Engineer: The target is a peptide transporter from Mycoplasmatota, possibly a single domain of it.

Target sequence: MLGIDITKISRFNKPTKAFIKKILHPKEILKYENEEDKSLFLASRWAIKESLYKANNKYFHFNKINIEKKDNKYVFEEFQISTSKEEDYYIAVVTKGK

Starting minibinder: MKDDKEKLQAIYRLLYRLAIKFYKQNGGDKELLKELVEAFFASTGFKFSSKELLEEYIEMIADASSSDESFDKFFEKALKLRRR

Analyst: All structures and binding outcomes here are computed predictions, not measurements.

Engineer: The first trial makes the binder swaps L32Y and F40L. What happens?

Analyst: The variant is predicted to bind worse, so the starting design remains the template. Binder Phe40 rests against target Ile4 and Ile91, while binder Leu32 only grazes target Leu2 and Thr95. The variant cannot be placed reliably. Leucine may cover the isoleucines less well than a phenyl ring, but either swap could be responsible.

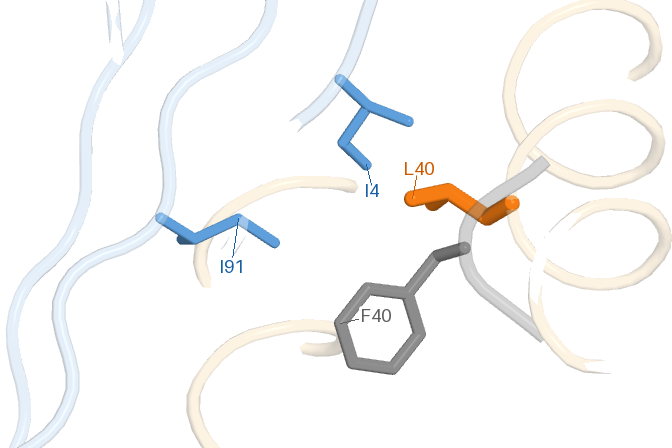
F40L beside target Ile4 and Ile91, with the old side chain gray, the new one orange and target residues blue. Dashes in these pictures mark polar contacts in a single prediction; the text goes by what most predictions agree on, which may be fewer bonds.

Engineer: What about L14F, F22T and Q25R together?

Analyst: Predicted binding is far worse. In the template, binder Leu14 nestles among target residues including Ile6, Tyr89 and Ile91. Binder Phe22 covers target Ser82, Val93 and Thr95, and binder Gln25 hydrogen-bonds to that serine. These swaps all alter the binder's first helix, and the resulting complex is too uncertain to show which matters.

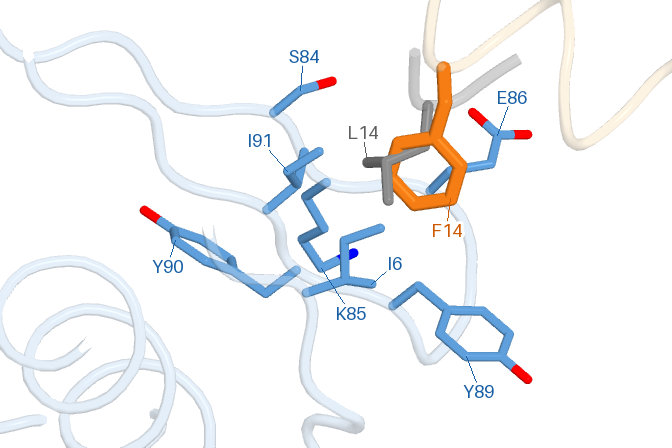
L14F among target Ile6, Ser84, Glu86, Tyr89 and Ile91.

Engineer: And K21L with N26D?

Analyst: This pair is also predicted to bind far worse, with no dependable placement. Binder Lys21 donates a hydrogen bond to the backbone of target Thr83, which a leucine side chain cannot do. Binder Asn26 only brushes target Gln80, though a new negative charge there could also contribute.

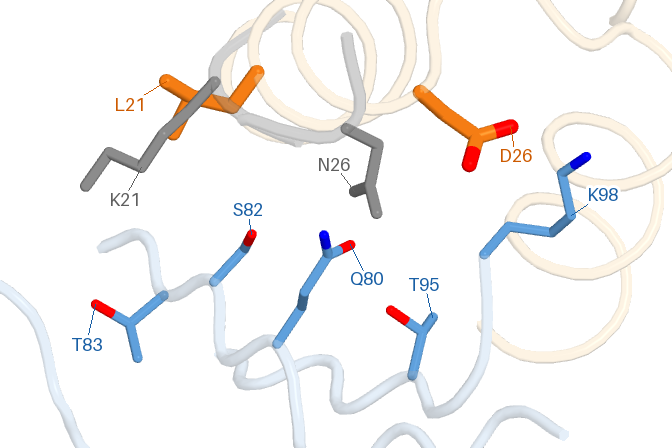
K21L and N26D with target Gln80, Ser82 and Thr83.

Engineer: How do F22V and L36R fare?

Analyst: The design is expected to bind far worse. Binder Phe22 and Leu36, from neighbouring helices, both lean on target Val93. The new contacts are unresolved, but shrinking one side chain and charging the other plausibly spoils the cover over this nonpolar part of the target's strands.

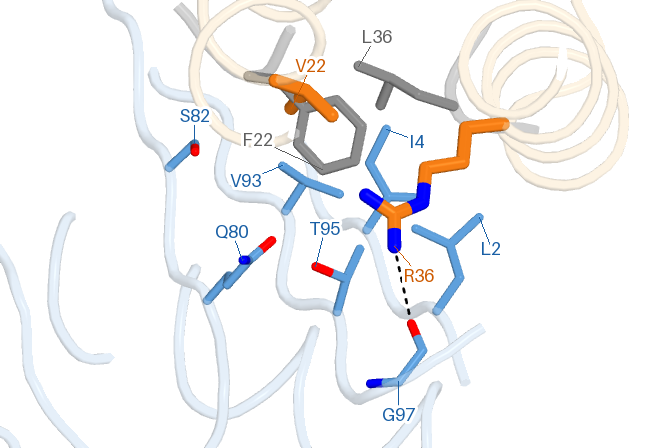
F22V and L36R near target Ile4, Ser82, Val93 and Thr95.

Engineer: What do A10I and R17K do?

Analyst: The variant is predicted to bind better and becomes the template. Binder Ala10 touches target Tyr89, and the larger Ile10 reaches target Glu86 and Glu87 as well. Binder Lys17 keeps arginine's salt bridge to Glu86 and adds a hydrogen bond to the backbone of target Lys85. Elsewhere, binder Ala39 meets target Ile4, while binder Leu14 leaves target Ile91. Either swap could supply the gain.

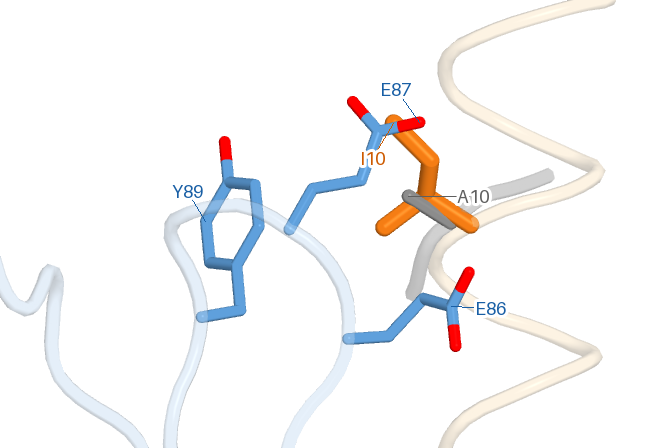
A10I beside target Glu86, Glu87 and Tyr89.

Engineer: On that template, what about R13K and L14A?

Analyst: It is predicted to bind better again, so both swaps carry forward. Binder Lys13 retains arginine's packing and salt bridge with target Glu86. Binder Ala14 gives up leucine's contacts with target Lys85, Glu86 and Tyr89, but touches target Ile91 and forms a backbone hydrogen bond to target Ser84. Binder Ile11 now reaches target Ile6 and Tyr89, and binder Leu36 reaches target Ile4. The smaller side chain may let the helix settle closer.

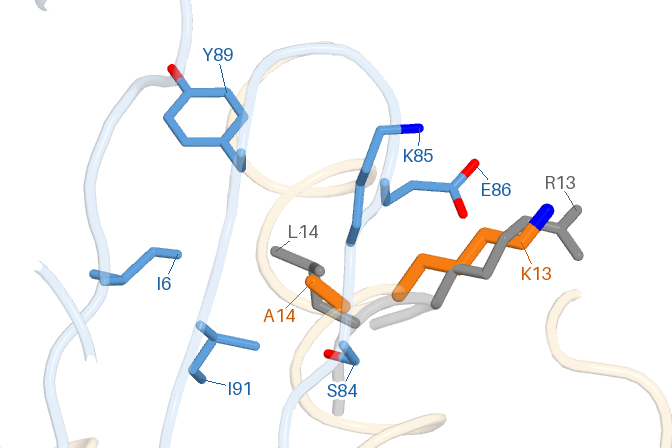
R13K and L14A with target Ser84, Glu86, Tyr89 and Ile91.

Engineer: What comes of F22E, E35W and A39V?

Analyst: Modelled binding is far worse, and the binder's position is uncertain. Glutamate puts a charge where binder Phe22 covers target Val93 and Thr95. Binder Glu35 and Ala39 only skim target Leu2, with Ala39 also near target Ile4. Burying an acid could be costly, as could the added bulk.

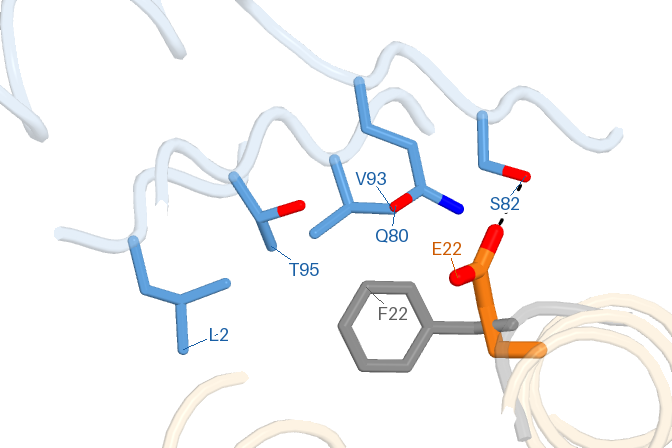
F22E near target Ser82, Val93 and Thr95.

Engineer: And L15Q plus E35M?

Analyst: That variant is predicted to bind worse. Binder Met35 makes fuller contact with target Leu2 than glutamate does, while binder position 15 stays at the fringe of target Ile91. However, binder Phe40 loses touch with target Ile6. A polar Gln15 might disturb the binder's own packing, though the contacts do not establish this.

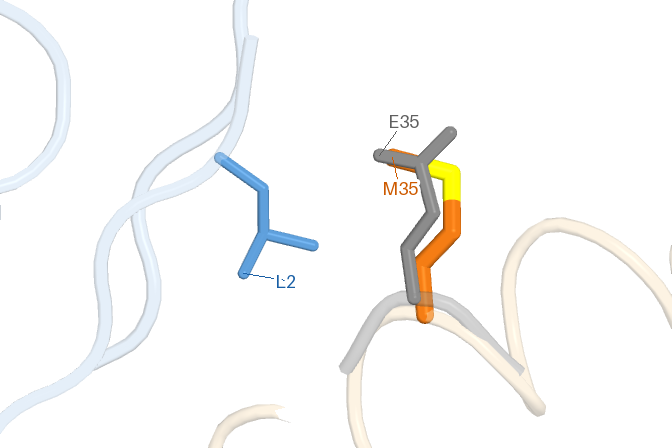
E35M beside target Leu2.

Engineer: What does K13N with L36R give?

Analyst: A design expected to bind far worse, without a trustworthy model of the complex. Asparagine cannot keep binder Lys13's salt bridge to target Glu86, and arginine brings charge to where binder Leu36 meets target Ile4 and Val93. Both trials with Arg36 suggest a poor match to this greasy patch, although neither isolates it.

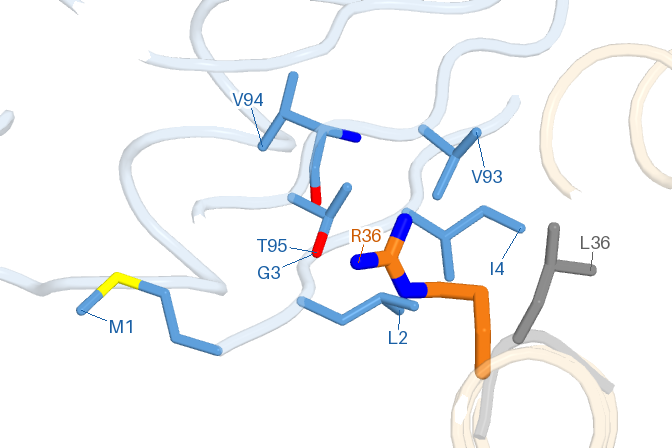
L36R, with the variant laid onto the template's pose, near target Leu2, Ile4 and Val93.

Engineer: Suppose the swaps are A14L and F22Y.

Analyst: Predicted binding becomes far worse. Binder Leu14 touches target Ser84, Lys85 and Glu86, but lacks alanine's hydrogen bond to Ser84 and its contact with target Ile91. Binder Tyr22 keeps target Thr95 but loses Val93. Binder Ile11 also parts from target Ile6 and Tyr89, and binder Leu36 from target Ile4, as if the larger residues unseat the helices.

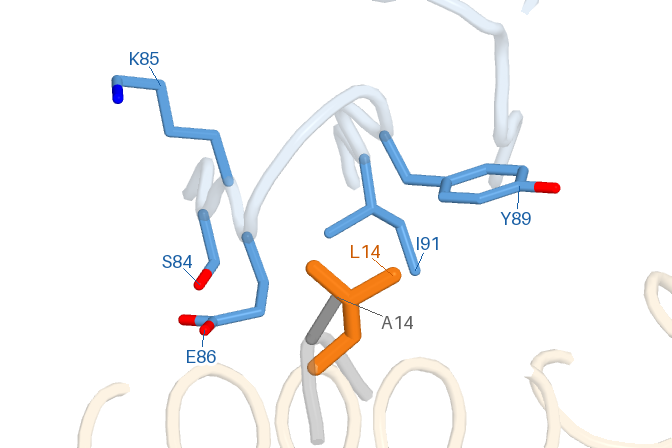
A14L among target Ser84, Lys85, Glu86, Tyr89 and Ile91.

Engineer: How about F22R and Q25V?

Analyst: The variant is predicted to bind about as well, and the template stays. Binder Arg22 preserves the packing on target Val93 and Thr95, probably through its long carbon stem, and hydrogen-bonds to target Gln80, Ser82, Thr95 and the Val93 backbone. Meanwhile, binder Val25 gives up glutamine's hydrogen bond to Ser82, and binder Asn26 loses one to Gln80. The gains and losses may cancel.

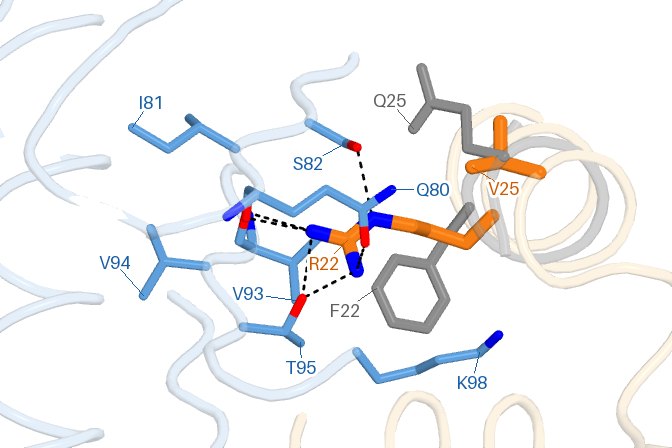
F22R and Q25V with target Gln80, Ser82, Val93 and Thr95.

Engineer: What if A14L is paired with A39L?

Analyst: This is modelled to bind worse. Binder Leu39 turns alanine's glancing approach to target Leu2 and Ile4 into packing, and binder Leu14 lies against target Ser84 through Glu86 and Tyr89. Yet the backbone hydrogen bond to Ser84 disappears again, along with binder Ile11's packing and binder Lys13's salt bridge. That fits the idea that bulk at position 14 displaces its neighbours.

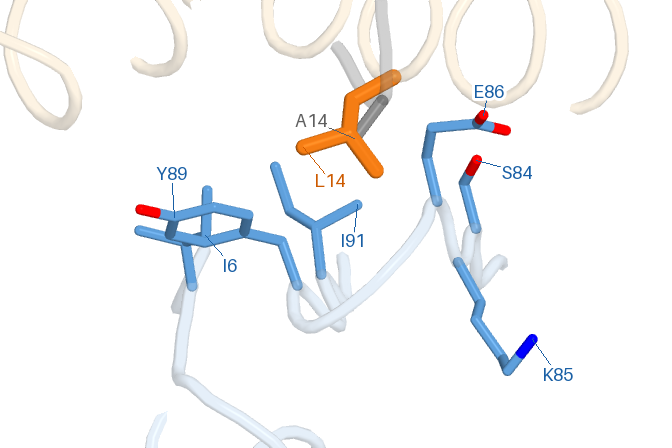
A14L with target Ile6, Ser84, Glu86 and Tyr89.

Engineer: And L18T with L32F?

Analyst: The computed binding is far worse. Binder Leu18 spans target Ser82, Thr83, Ser84, Ile91 and Val93. Thr18 hydrogen-bonds to Ser84 but packs only against Val93, and binder Phe32 merely grazes target Thr95. Binder Leu15 gains contact with Ile91, but binder Ala14's hydrogen bond, Lys13's salt bridge and Ile11's contact with target Ile6 go. New polar bonds apparently cannot replace leucine's broad coverage.

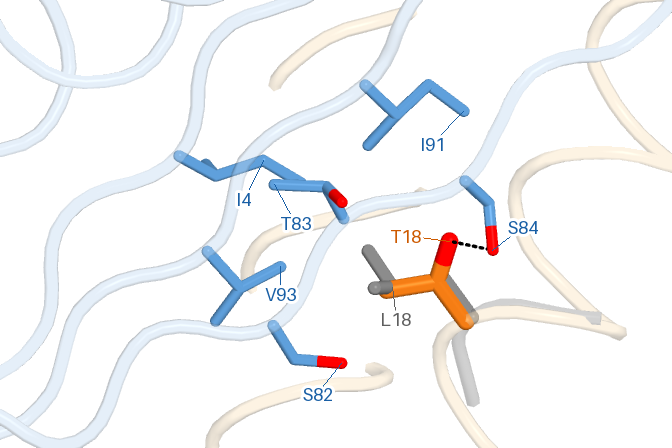
L18T among target Ser82, Thr83, Ser84, Ile91 and Val93.

Engineer: What happens with I10P, L36A and S43R?

Analyst: The design is predicted to bind better, and all three swaps enter the template. Binder Ser43 has no steady partner, whereas Arg43 forms a salt bridge with target Asp5 and lies against target Lys54, despite their like charges. Binder Pro10 keeps target Glu87 and Tyr89 but releases Glu86. Binder Ala36 trades target Ile4 and Val93 for Leu2, which binder Glu35 now also contacts, and binder Ile11 leaves target Ile6. The salt bridge is a plausible contributor, but its share is unknown.

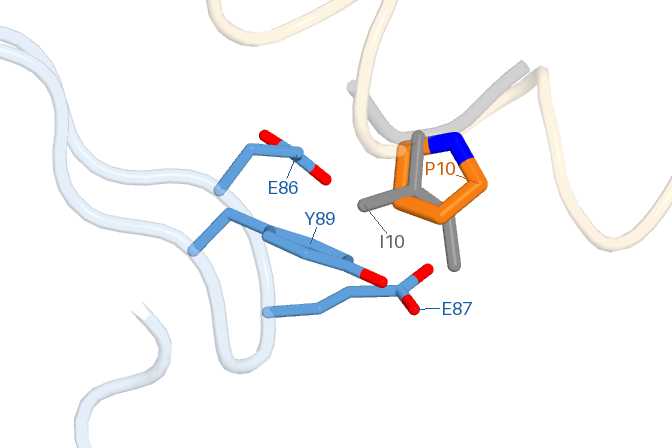
I10P beside target Glu86, Glu87 and Tyr89.

Engineer: What about P10I together with E56Q?

Analyst: It is expected to bind worse. Binder Ile10 regains target Glu86, binder Ile11 regains target Ile6, and binder Lys2 forms a salt bridge with target Glu87. Binder position 56, on the third helix, has no lasting target contact in either form. The contacts do not explain this decline.

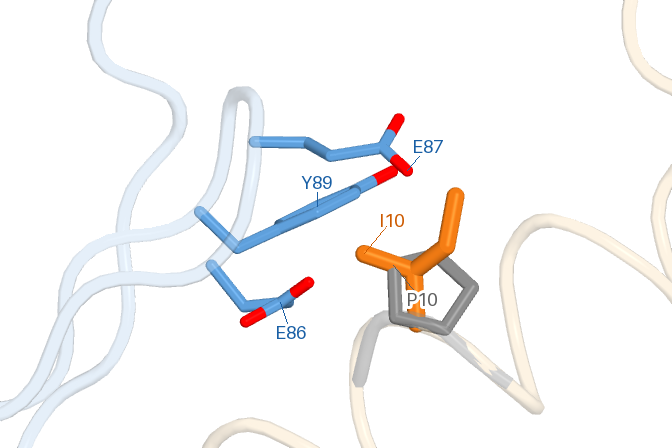
P10I beside target Glu86, Glu87 and Tyr89.

Engineer: How does L18A with K51E compare?

Analyst: Predicted binding is far worse. Of binder Leu18's broad footprint, Ala18 keeps only target Ile91, while binder position 51 has no steady target partner before or after. Binder Ala39 gains target Ile4 and binder Arg43 bonds to the backbone of target Ile6, but binder Ala36 loses target Leu2. A gap at position 18 is the likeliest cause, though the charge reversal may matter.

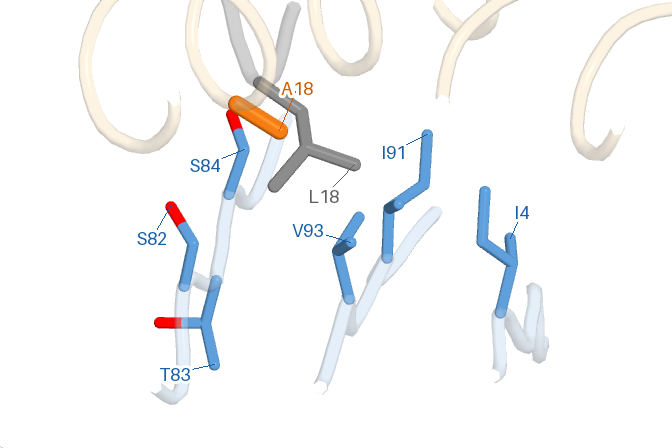
L18A with target Ser82, Thr83, Ser84, Ile91 and Val93.

Engineer: And A14L combined with L18A?

Analyst: This too is predicted to bind far worse. Binder Leu14 spreads over target Ser84 through Glu86 and Tyr89 through Ile91, but loses the backbone hydrogen bond, and binder Ala18 again holds only Ile91. Binder Lys17's bond to target Lys85 also goes. Despite new packing by binder Gln25 and Leu32, a leucine one helical turn away does not seem to substitute for Leu18.

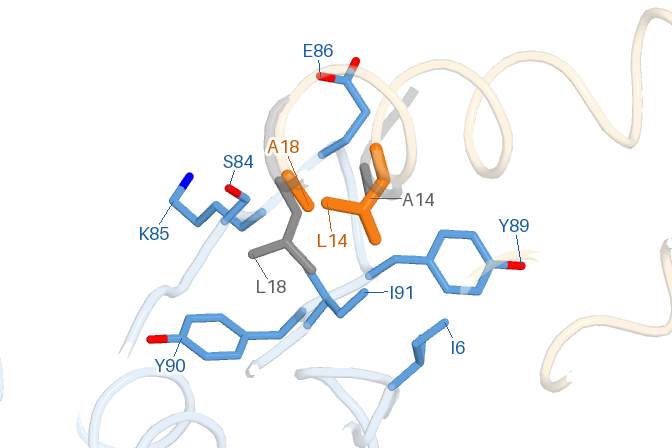
A14L and L18A with target Ser84, Lys85, Glu86, Tyr89 and Ile91.

Engineer: Which design is best overall?

Analyst: The one carrying A10P, R13K, L14A, R17K, L36A and S43R. It is predicted to bind far better than the start, with a confidently modelled interface.

Final sequence: MKDDKEKLQPIYKALYKLAIKFYKQNGGDKELLKEAVEAFFARTGFKFSSKELLEEYIEMIADASSSDESFDKFFEKALKLRRR

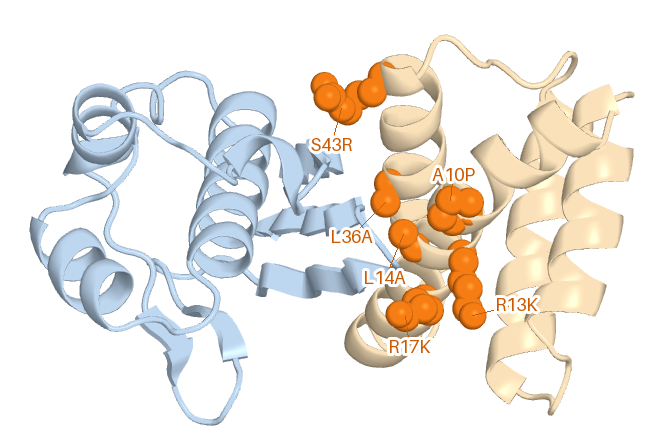
The final complex, with the target pale blue, the binder pale orange and side chains that differ from the start as orange spheres.

Engineer: So what does this target want from a binder?

Analyst: The predictions favor a helix lying close along the target's strands, though swaps made in groups leave each preference an inference. At its centre, binder position 18 suits a broad nonpolar side chain such as leucine, and position 14 a small one such as alanine. Binder Lys13 and Lys17 complement target Glu86, and binder Pro10 and Ile11 cover target Tyr89. Binder Lys21, Gln25 and Asn26 supply hydrogen bonds to target Thr83, Ser82 and Gln80, respectively. Binder position 22 does best covering both target Val93 and Thr95, as phenylalanine does, or arginine alongside Q25V.

On the second helix, the predictions favor binder Phe40 over target Ile4, Ile6 and Ile91, a nonpolar residue at binder position 36, and binder Arg43 beside target Asp5. They disfavor designs with bulk at binder position 14, a shorter residue at 18, arginine at 36, or threonine, valine, glutamate or tyrosine at 22. Added contacts alone do not ensure better predicted binding, especially when neighbouring residues lose theirs.